The surface this minibinder covered, on a DUF3846 domain-containing protein from Arcicella, had two parts: an extended strand near the C-terminus, rich in phenylalanine and proline, and a neighbouring pair of leucines surrounded by glutamates. All structures were predictions, and every effect on binding was judged by scoring those modelled interfaces, without measurement.

The target sequence: MAKKIKALFIDVVKQTVTPIEIKNKFSEYYPLLECQIIEPIYLENSDVIYIDEEGLLCEQEGYFRLKGYPQVYAGHGLVIGTELNKQNEKDDGNCLSTLQDILNLIIFLRPNEVSGDDIEPFFEFIPYN

The starting binder: EEVYSVRLRLPRFSTADAEQDGDRVDLTIVRKDDPRRRRPLTLVIDSETTGRYRLRSGRWRRARVRFVPAN

Structure prediction before any mutation:
């Protein structure tokens, strides 16, 4: 049975981070992140930020970076914690990060504030010779 | 006439396969850390430096293209 957990929603359009409660199942995450496939960004405190796995392959209204991480991430993010269930298996849980922790970590970016080299797909044609 | 391999340059993605027919290239791209999940991408070459692509049957988007000189 899915349970409600405390999470933080990173909105790249509004450039806000807001506390939310959400059921700990992927079917609840997909509409919020506006995607069909998610990937985790692992934080040092064992929280994860779920993002659109294919976000860089799509046109976006907003991006973000995390201080200390080299990548630009596309689209919204969802900060979720990790806990162990009764079977000692990892499950999504209440986030450990505070709102201020994420605000201190995150750098919001508009499309015109990001290098094309970081977000624009580039196709190389390499001769076999 | 030169024959080319085609590579997507984007963080965390790589090209698993590419098939070209004229200005149209049908690519299979994967995550570098999970190459089992294959996803189709179509590229259409518009010039020596520009093209358009779409992921699966999605919307067309602009892309940059580069032809590496033969040696």
């Amino acid at each position: 049975m899915a349970k409600k957990i405390k999470a933080l929603f990173i909105d790249v359009v509004k450039q806000t981070v807001t506390p939310i409660e959400i059921k700990n199942k992927f079917s609840e995450y997909y509409p919020l992140l506006e995607c069909q496939i998610i990937e985790p960004i692992y934080l040092e405190n064992s929280d994860v930020i779920y993002i659109d796995e294919e976000g860089l392959l799509c046109e976006q209204e907003g991006y973000f970076r995390l201080k200390g991480y080299p990548q630009v991430y596309a689209g919204h993010g969802l900060v979720i914690g990790t806990e162990l269930n009764k079977q000692n298996e990892k499950d999504d849980g209440n986030c450990l990060s505070t709102l201020q922790d994420i605000l201190n970590l995150i750098i919001f970016l508009r499309p015109n504030e990001v290098s094309g080299d970081d977000i624009e797909p580039f196709f190389e044609f390499i001769p076999y010779n | 006439e030169e024959v080319y391999s085609v590579r997507l340059r984007l963080p965390r993605f790589s090209t698993a396969d590419a098939e070209q027919d004229g200005d149209r290239v049908d690519l299979t791209i994967v995550r570098k850390d999970d190459p089992r999940r294959r996803r189709p991408l179509t590229l259409v070459i518009d010039s020596e430096t520009t093209g358009r692509y779409r992921l699966r049957s999605g919307r067309w988007r602009r892309a940059r293209v580069r032809f590496v000189p033969a040696n």

In the starting model, the binder's first and sixth strands flanked the target's strand, hydrogen-bonding to its backbone between Pro121 and Tyr128. Hydrophobic binder side chains covered the target's Phe123, Phe125 and Leu57, while arginines paired with its glutamates. A script made each candidate from the working design, the best found up to that point.

The first candidate combined R7L, R56N, A63V and V68R, and scored below the starting design. Binder Asn56 lost arginine's salt bridge to the target's Glu54. Arg68 gained one to Glu124 but left Pro127, Val63 added contact with Pro121, and Leu7 kept the old contacts. The lost charge pair may have mattered, though no replacement was tested alone.

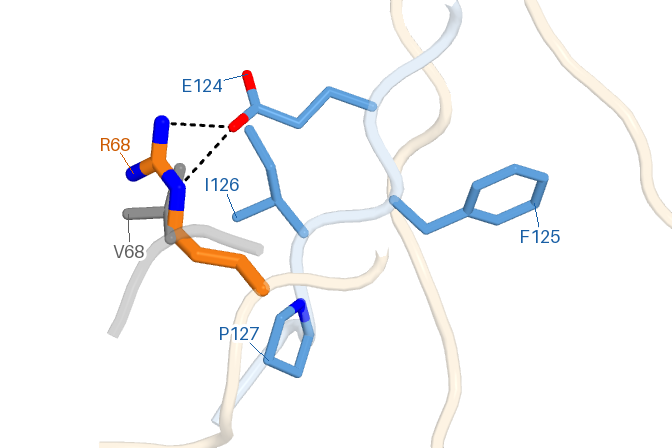
V68R beside the target's Glu124, Phe125, Ile126 and Pro127, with the old side chain gray, the new one orange and target residues blue. Each close-up shows one of several predicted models, with close polar atoms joined by dashes; a bond that most other predictions lack is treated as absent in the text.

With L8E, L41E and N71L, the binder was predicted to bind far more weakly, and no reliable complex emerged. Both binder leucines had rested on the target's Phe123, whereas Asn71 had only grazed the target. Burying carboxylates against an aromatic ring is costly, which probably explained the result.

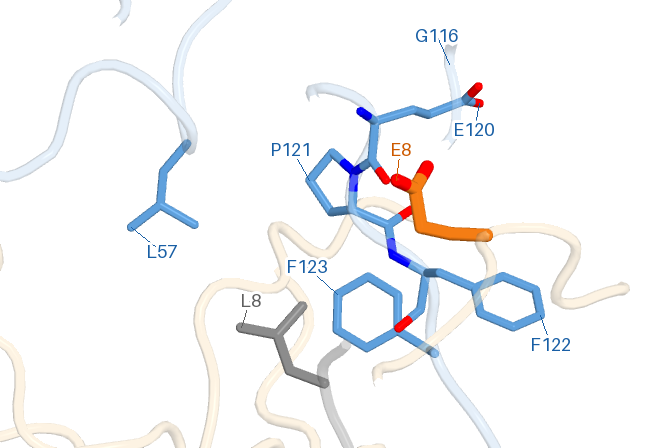
L8E, overlaid on the earlier pose, near the target's Leu57, Pro121 and Phe123.

The single replacement V65L was predicted to strengthen binding. Valine, in the binder's sixth strand, had reached only the target's Phe125; the longer leucine reached Phe123 too, presumably filling the space between the rings better. This candidate became the working design.

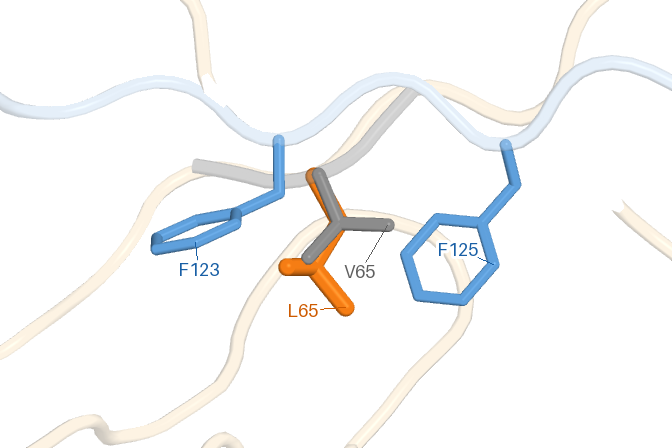
V65L with the target's Phe123 and Phe125.

Next came R31L, R61K and A63G, which together underperformed in silico. Binder Arg61 had hydrogen-bonded to the target backbone at Leu56, Cys58 and Ile119. Lysine, lacking the branched guanidinium group, kept only a contact with Cys58. Leu31 also gave up a salt bridge to the target's Glu39, and Gly63 left Phe123, so any of the three could have contributed.

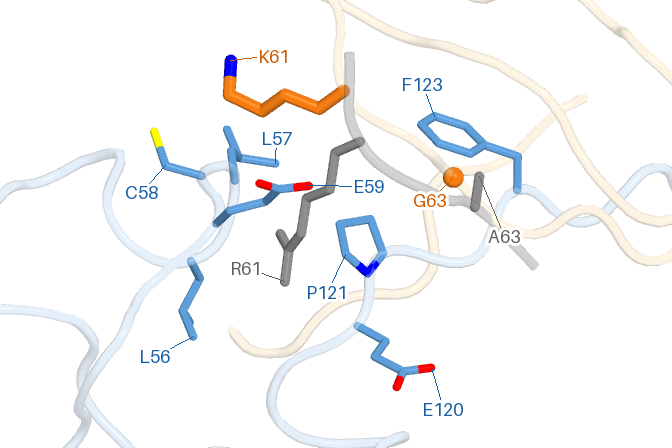
R61K and A63G near the target's Leu56, Cys58, Pro121 and Phe123.

V68W scored about level with the working design and was not kept. In the loop after the binder's sixth strand, tryptophan added a hydrogen bond to the target's Glu124. However, it lost contact with Pro127, and binder Arg66 lost its salt bridge to Glu124, so the changes may have cancelled.

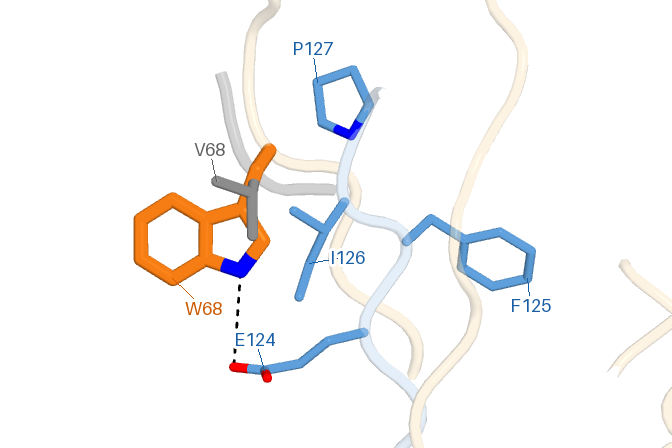
V68W alongside the target's Glu124 through Pro127.

L41F was predicted to weaken binding greatly, leaving no dependable pose. Leucine, in the binder's fourth strand, had lain against the target's Phe123. Since phenylalanine is also hydrophobic, the likely trouble was a large, rigid ring in a tight space.

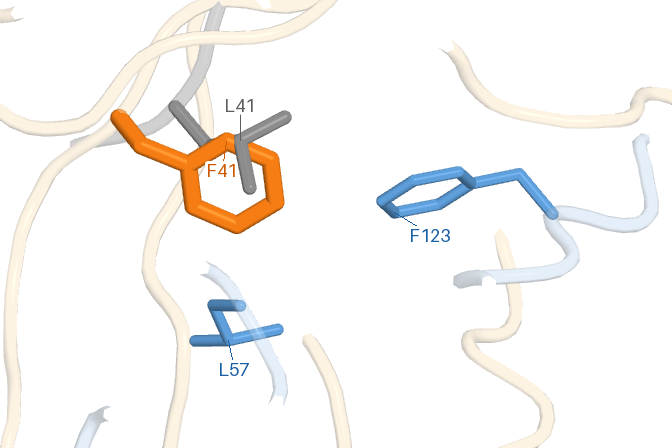
L41F beside the target's Leu57 and Phe123.

V3R left the score essentially unchanged, and the working design stayed. Near the binder's N-terminus, arginine kept both the backbone hydrogen bond and the packing that valine had made with the target's Tyr128. Side-chain identity apparently mattered little here.

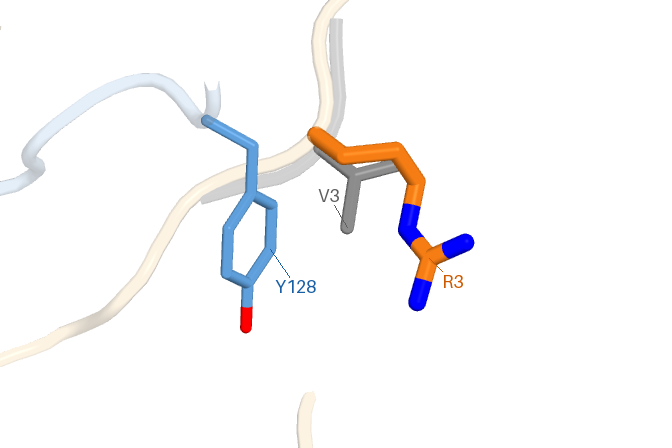
V3R next to the target's Tyr128.

A candidate carrying L8Q, R12K, L65V and F67W was far inferior by the score and could not be docked with confidence. It put a polar amide against the target's Pro121 and Phe123, undid the helpful leucine at 65, enlarged the ring on Phe125 and altered the partner of the target's Glu39. Their separate effects could not be untangled.

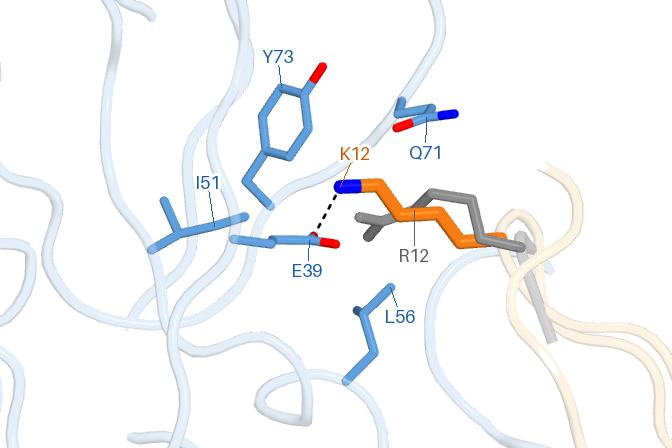
R12K near the target's Glu39, Gln71 and Tyr73.

S5D, R9H, Y53N and R64L together scored far below the working design, again without a credible complex. Binder Arg9 had paired with the target's Glu124, and Arg64 with Asp117 and Glu120, while Tyr53 had covered Leu57, Pro121 and Phe123. Removing positive charge and adding aspartate plausibly suited this acidic surface poorly, as did shrinking the tyrosine.

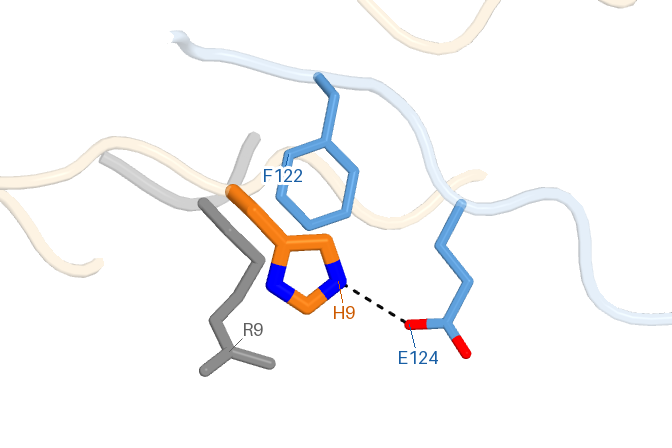
R9H with the target's Phe122 and Glu124.

The combination of F13D, R31H and A70G was predicted to bind much more weakly, and its placement was uncertain. Binder Phe13 had lain on the target's Leu57, and Arg31 had paired with Glu39; Ala70 had made little contact. A carboxylate beside leucine and a mostly neutral histidine beside glutamate were the likelier causes.

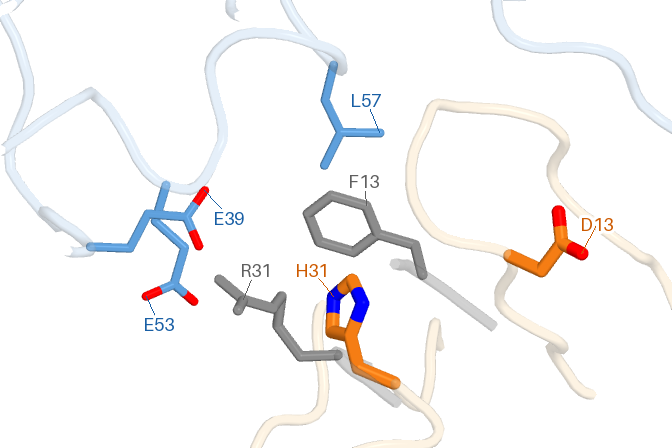
R31H and F13D, overlaid on the earlier pose, with the target's Glu39, Glu53 and Leu57.

V3L, Y4A and Y53L underperformed in silico. Binder Tyr4 had spanned the target's Phe125, Ile126 and Pro127, but alanine reached only Phe125. Leu3 lost the backbone bond to Tyr128, and Leu53 lost both Pro121 and tyrosine's hydrogen bond to the Leu57 backbone. Thinner coverage overall may have been responsible.

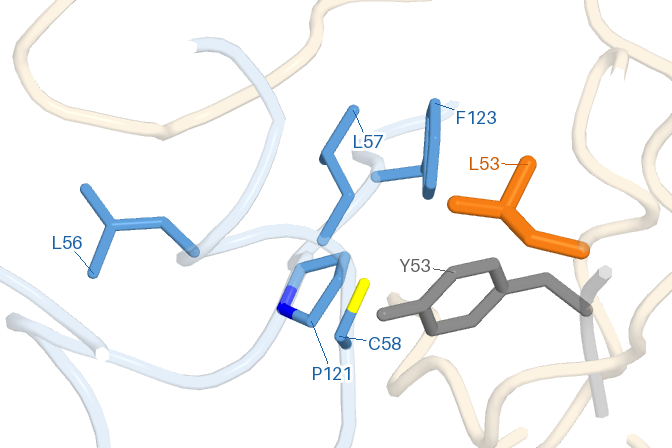
Y53L among the target's Leu57, Pro121 and Phe123.

S5L, W60S and V68Y were predicted to strengthen binding greatly, and all three were carried forward. Binder Tyr68 hydrogen-bonded to the target's Glu124 and also packed against it. Leu5 kept serine's contacts with Ile126 and Tyr128, offering a more hydrophobic surface. Position 60 made no lasting contact either way, but neighbouring Arg59 gained a salt bridge to the target's Asp52. No single replacement could be credited, particularly as tryptophan at 68 had also bonded to Glu124 without benefit.

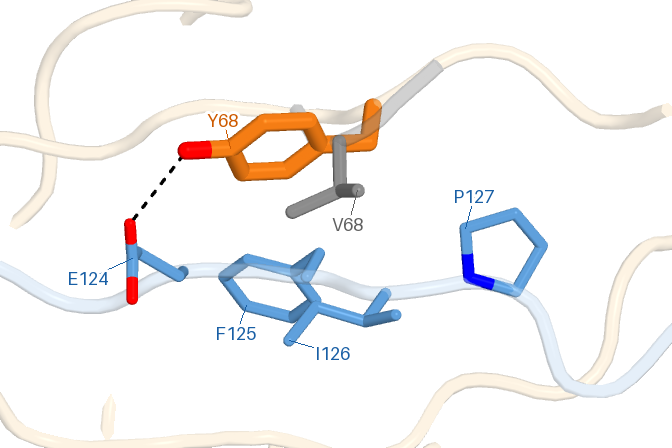
V68Y against the target's Glu124, Phe125 and Ile126.

R9H, R61V and L65V scored far below this new working design. Binder His9 reduced the salt bridge with the target's Glu124 to a hydrogen bond, and Val65 no longer reached Phe123. Val61, unable to donate side-chain hydrogen bonds, lost those to the Leu56, Cys58 and Ile119 backbone. The losses probably added up.

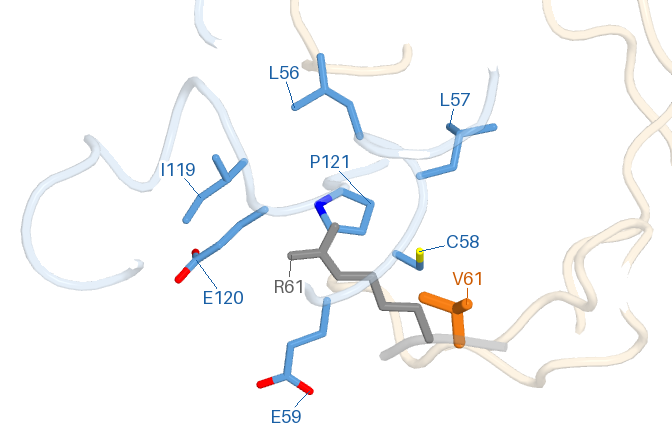
R61V near the target's Leu56, Cys58, Ile119 and Pro121.

With L8W alone, the binder was predicted to bind more weakly. Tryptophan, in its first strand, retained the target's Pro121 and Phe123 and added Leu57, but binder Leu10 came off Leu56 and Leu27 off Phe123. The larger ring seemed to crowd out its neighbours.

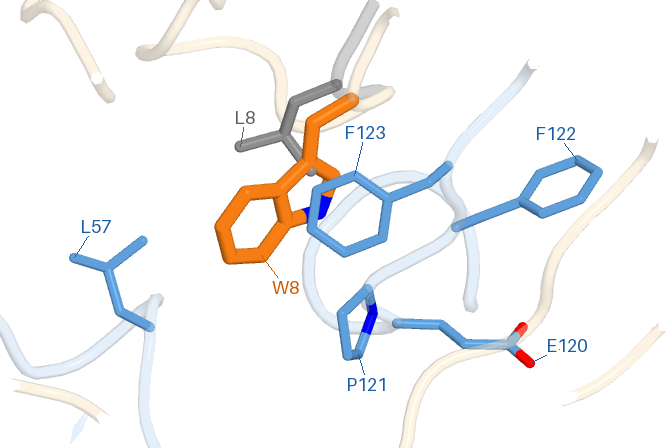
L8W with the target's Leu57, Pro121 and Phe123.

L10I, L55I, R59T and F67D proved far inferior by the score, yielding no trustworthy arrangement. Aspartate replaced the binder ring that had covered the target's Phe125, and threonine could not reproduce Arg59's salt bridges to Asp52 and Glu54. Those changes looked harsher than reshaping the leucines that had touched the target's Leu56 and Leu57, although none was isolated.

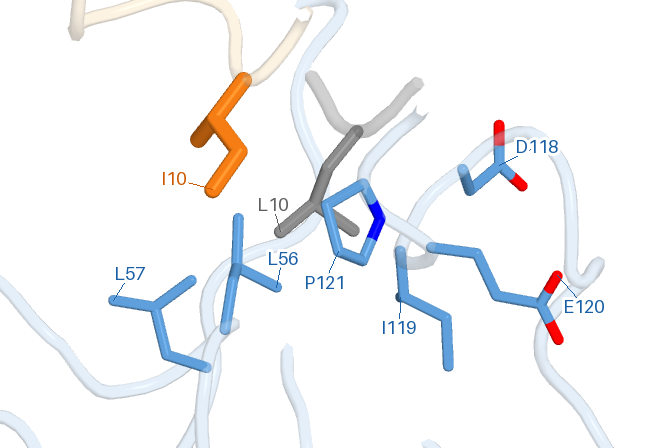
L10I near the target's Leu56, Ile119 and Pro121.

V6Y, L8H and F67Q underperformed by a wide margin in silico. Binder Tyr6 left the target's Phe125 for Glu124 and Ile126, and Tyr4 took up backbone bonding to Ile126, suggesting that the first strand had slipped in register. His8 lost Pro121, and Gln67 offered Phe125 a polar partner in place of a ring.

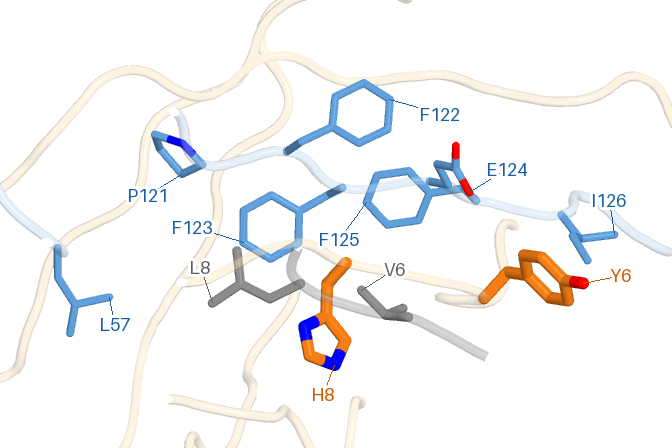
V6Y and L8H along the target's Pro121 through Ile126.

E2Q, I29V, Y53L and R66E outperformed the working design in silico and were kept. Binder Gln2 settled on the target's Pro127 and hydrogen-bonded to the Tyr128 backbone. Leu53 lost tyrosine's hydrogen bond but this time covered Leu57, Pro121 and Phe123, so its value seemed to depend on context. Glu66 preserved the old contacts, and Val29 made no steady contact. Elsewhere, binder Arg61 lost its bonds to Leu56 and Cys58, and Leu65 left Phe125, so the contacts only partly explained the gain.

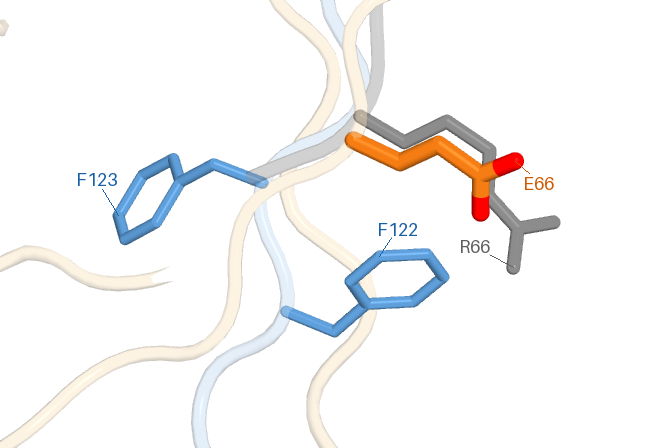
R66E with the target's Phe122 and Phe123.

That candidate was the best overall. It carried E2Q, S5L, I29V, Y53L, W60S, V65L, R66E and V68Y, had a confidently modelled interface, and was predicted to bind far more tightly than the starting design.

The final binder: EQVYLVRLRLPRFSTADAEQDGDRVDLTVVRKDDPRRRRPLTLVIDSETTGRLRLRSGRSRRARLEFYPAN

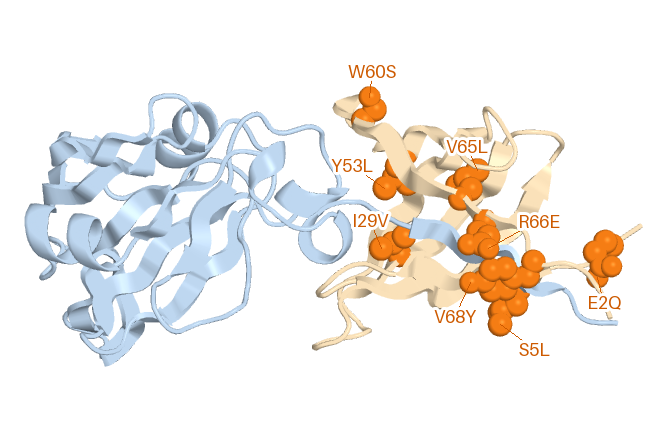
The whole final complex, with the target pale blue, the binder pale orange and side chains that differ from the start as orange spheres.

The predictions favored a binder that paired its backbone with both edges of the target's strand and covered the hydrophobic faces with closely fitted side chains. Around the target's Leu57, Pro121 and Phe123, that meant leucine at binder positions 8, 41 and 65, with leucine or tyrosine at 53. Over Phe125, the best designs retained binder Tyr4, Val6 and Phe67, with Tyr68 alongside reaching Glu124.

At the acidic rim, the predictions favored keeping binder Arg9, Arg31, Arg59 and Arg64 for salt bridges and Arg61 for bonding to the target backbone, though this evidence came from combined replacements. Positions 3 and 68 tolerated some variety. The changes to avoid, by these models, were larger rings at 8 or 41, polar or charged groups on the hydrophobic patch, and trimming away those arginines.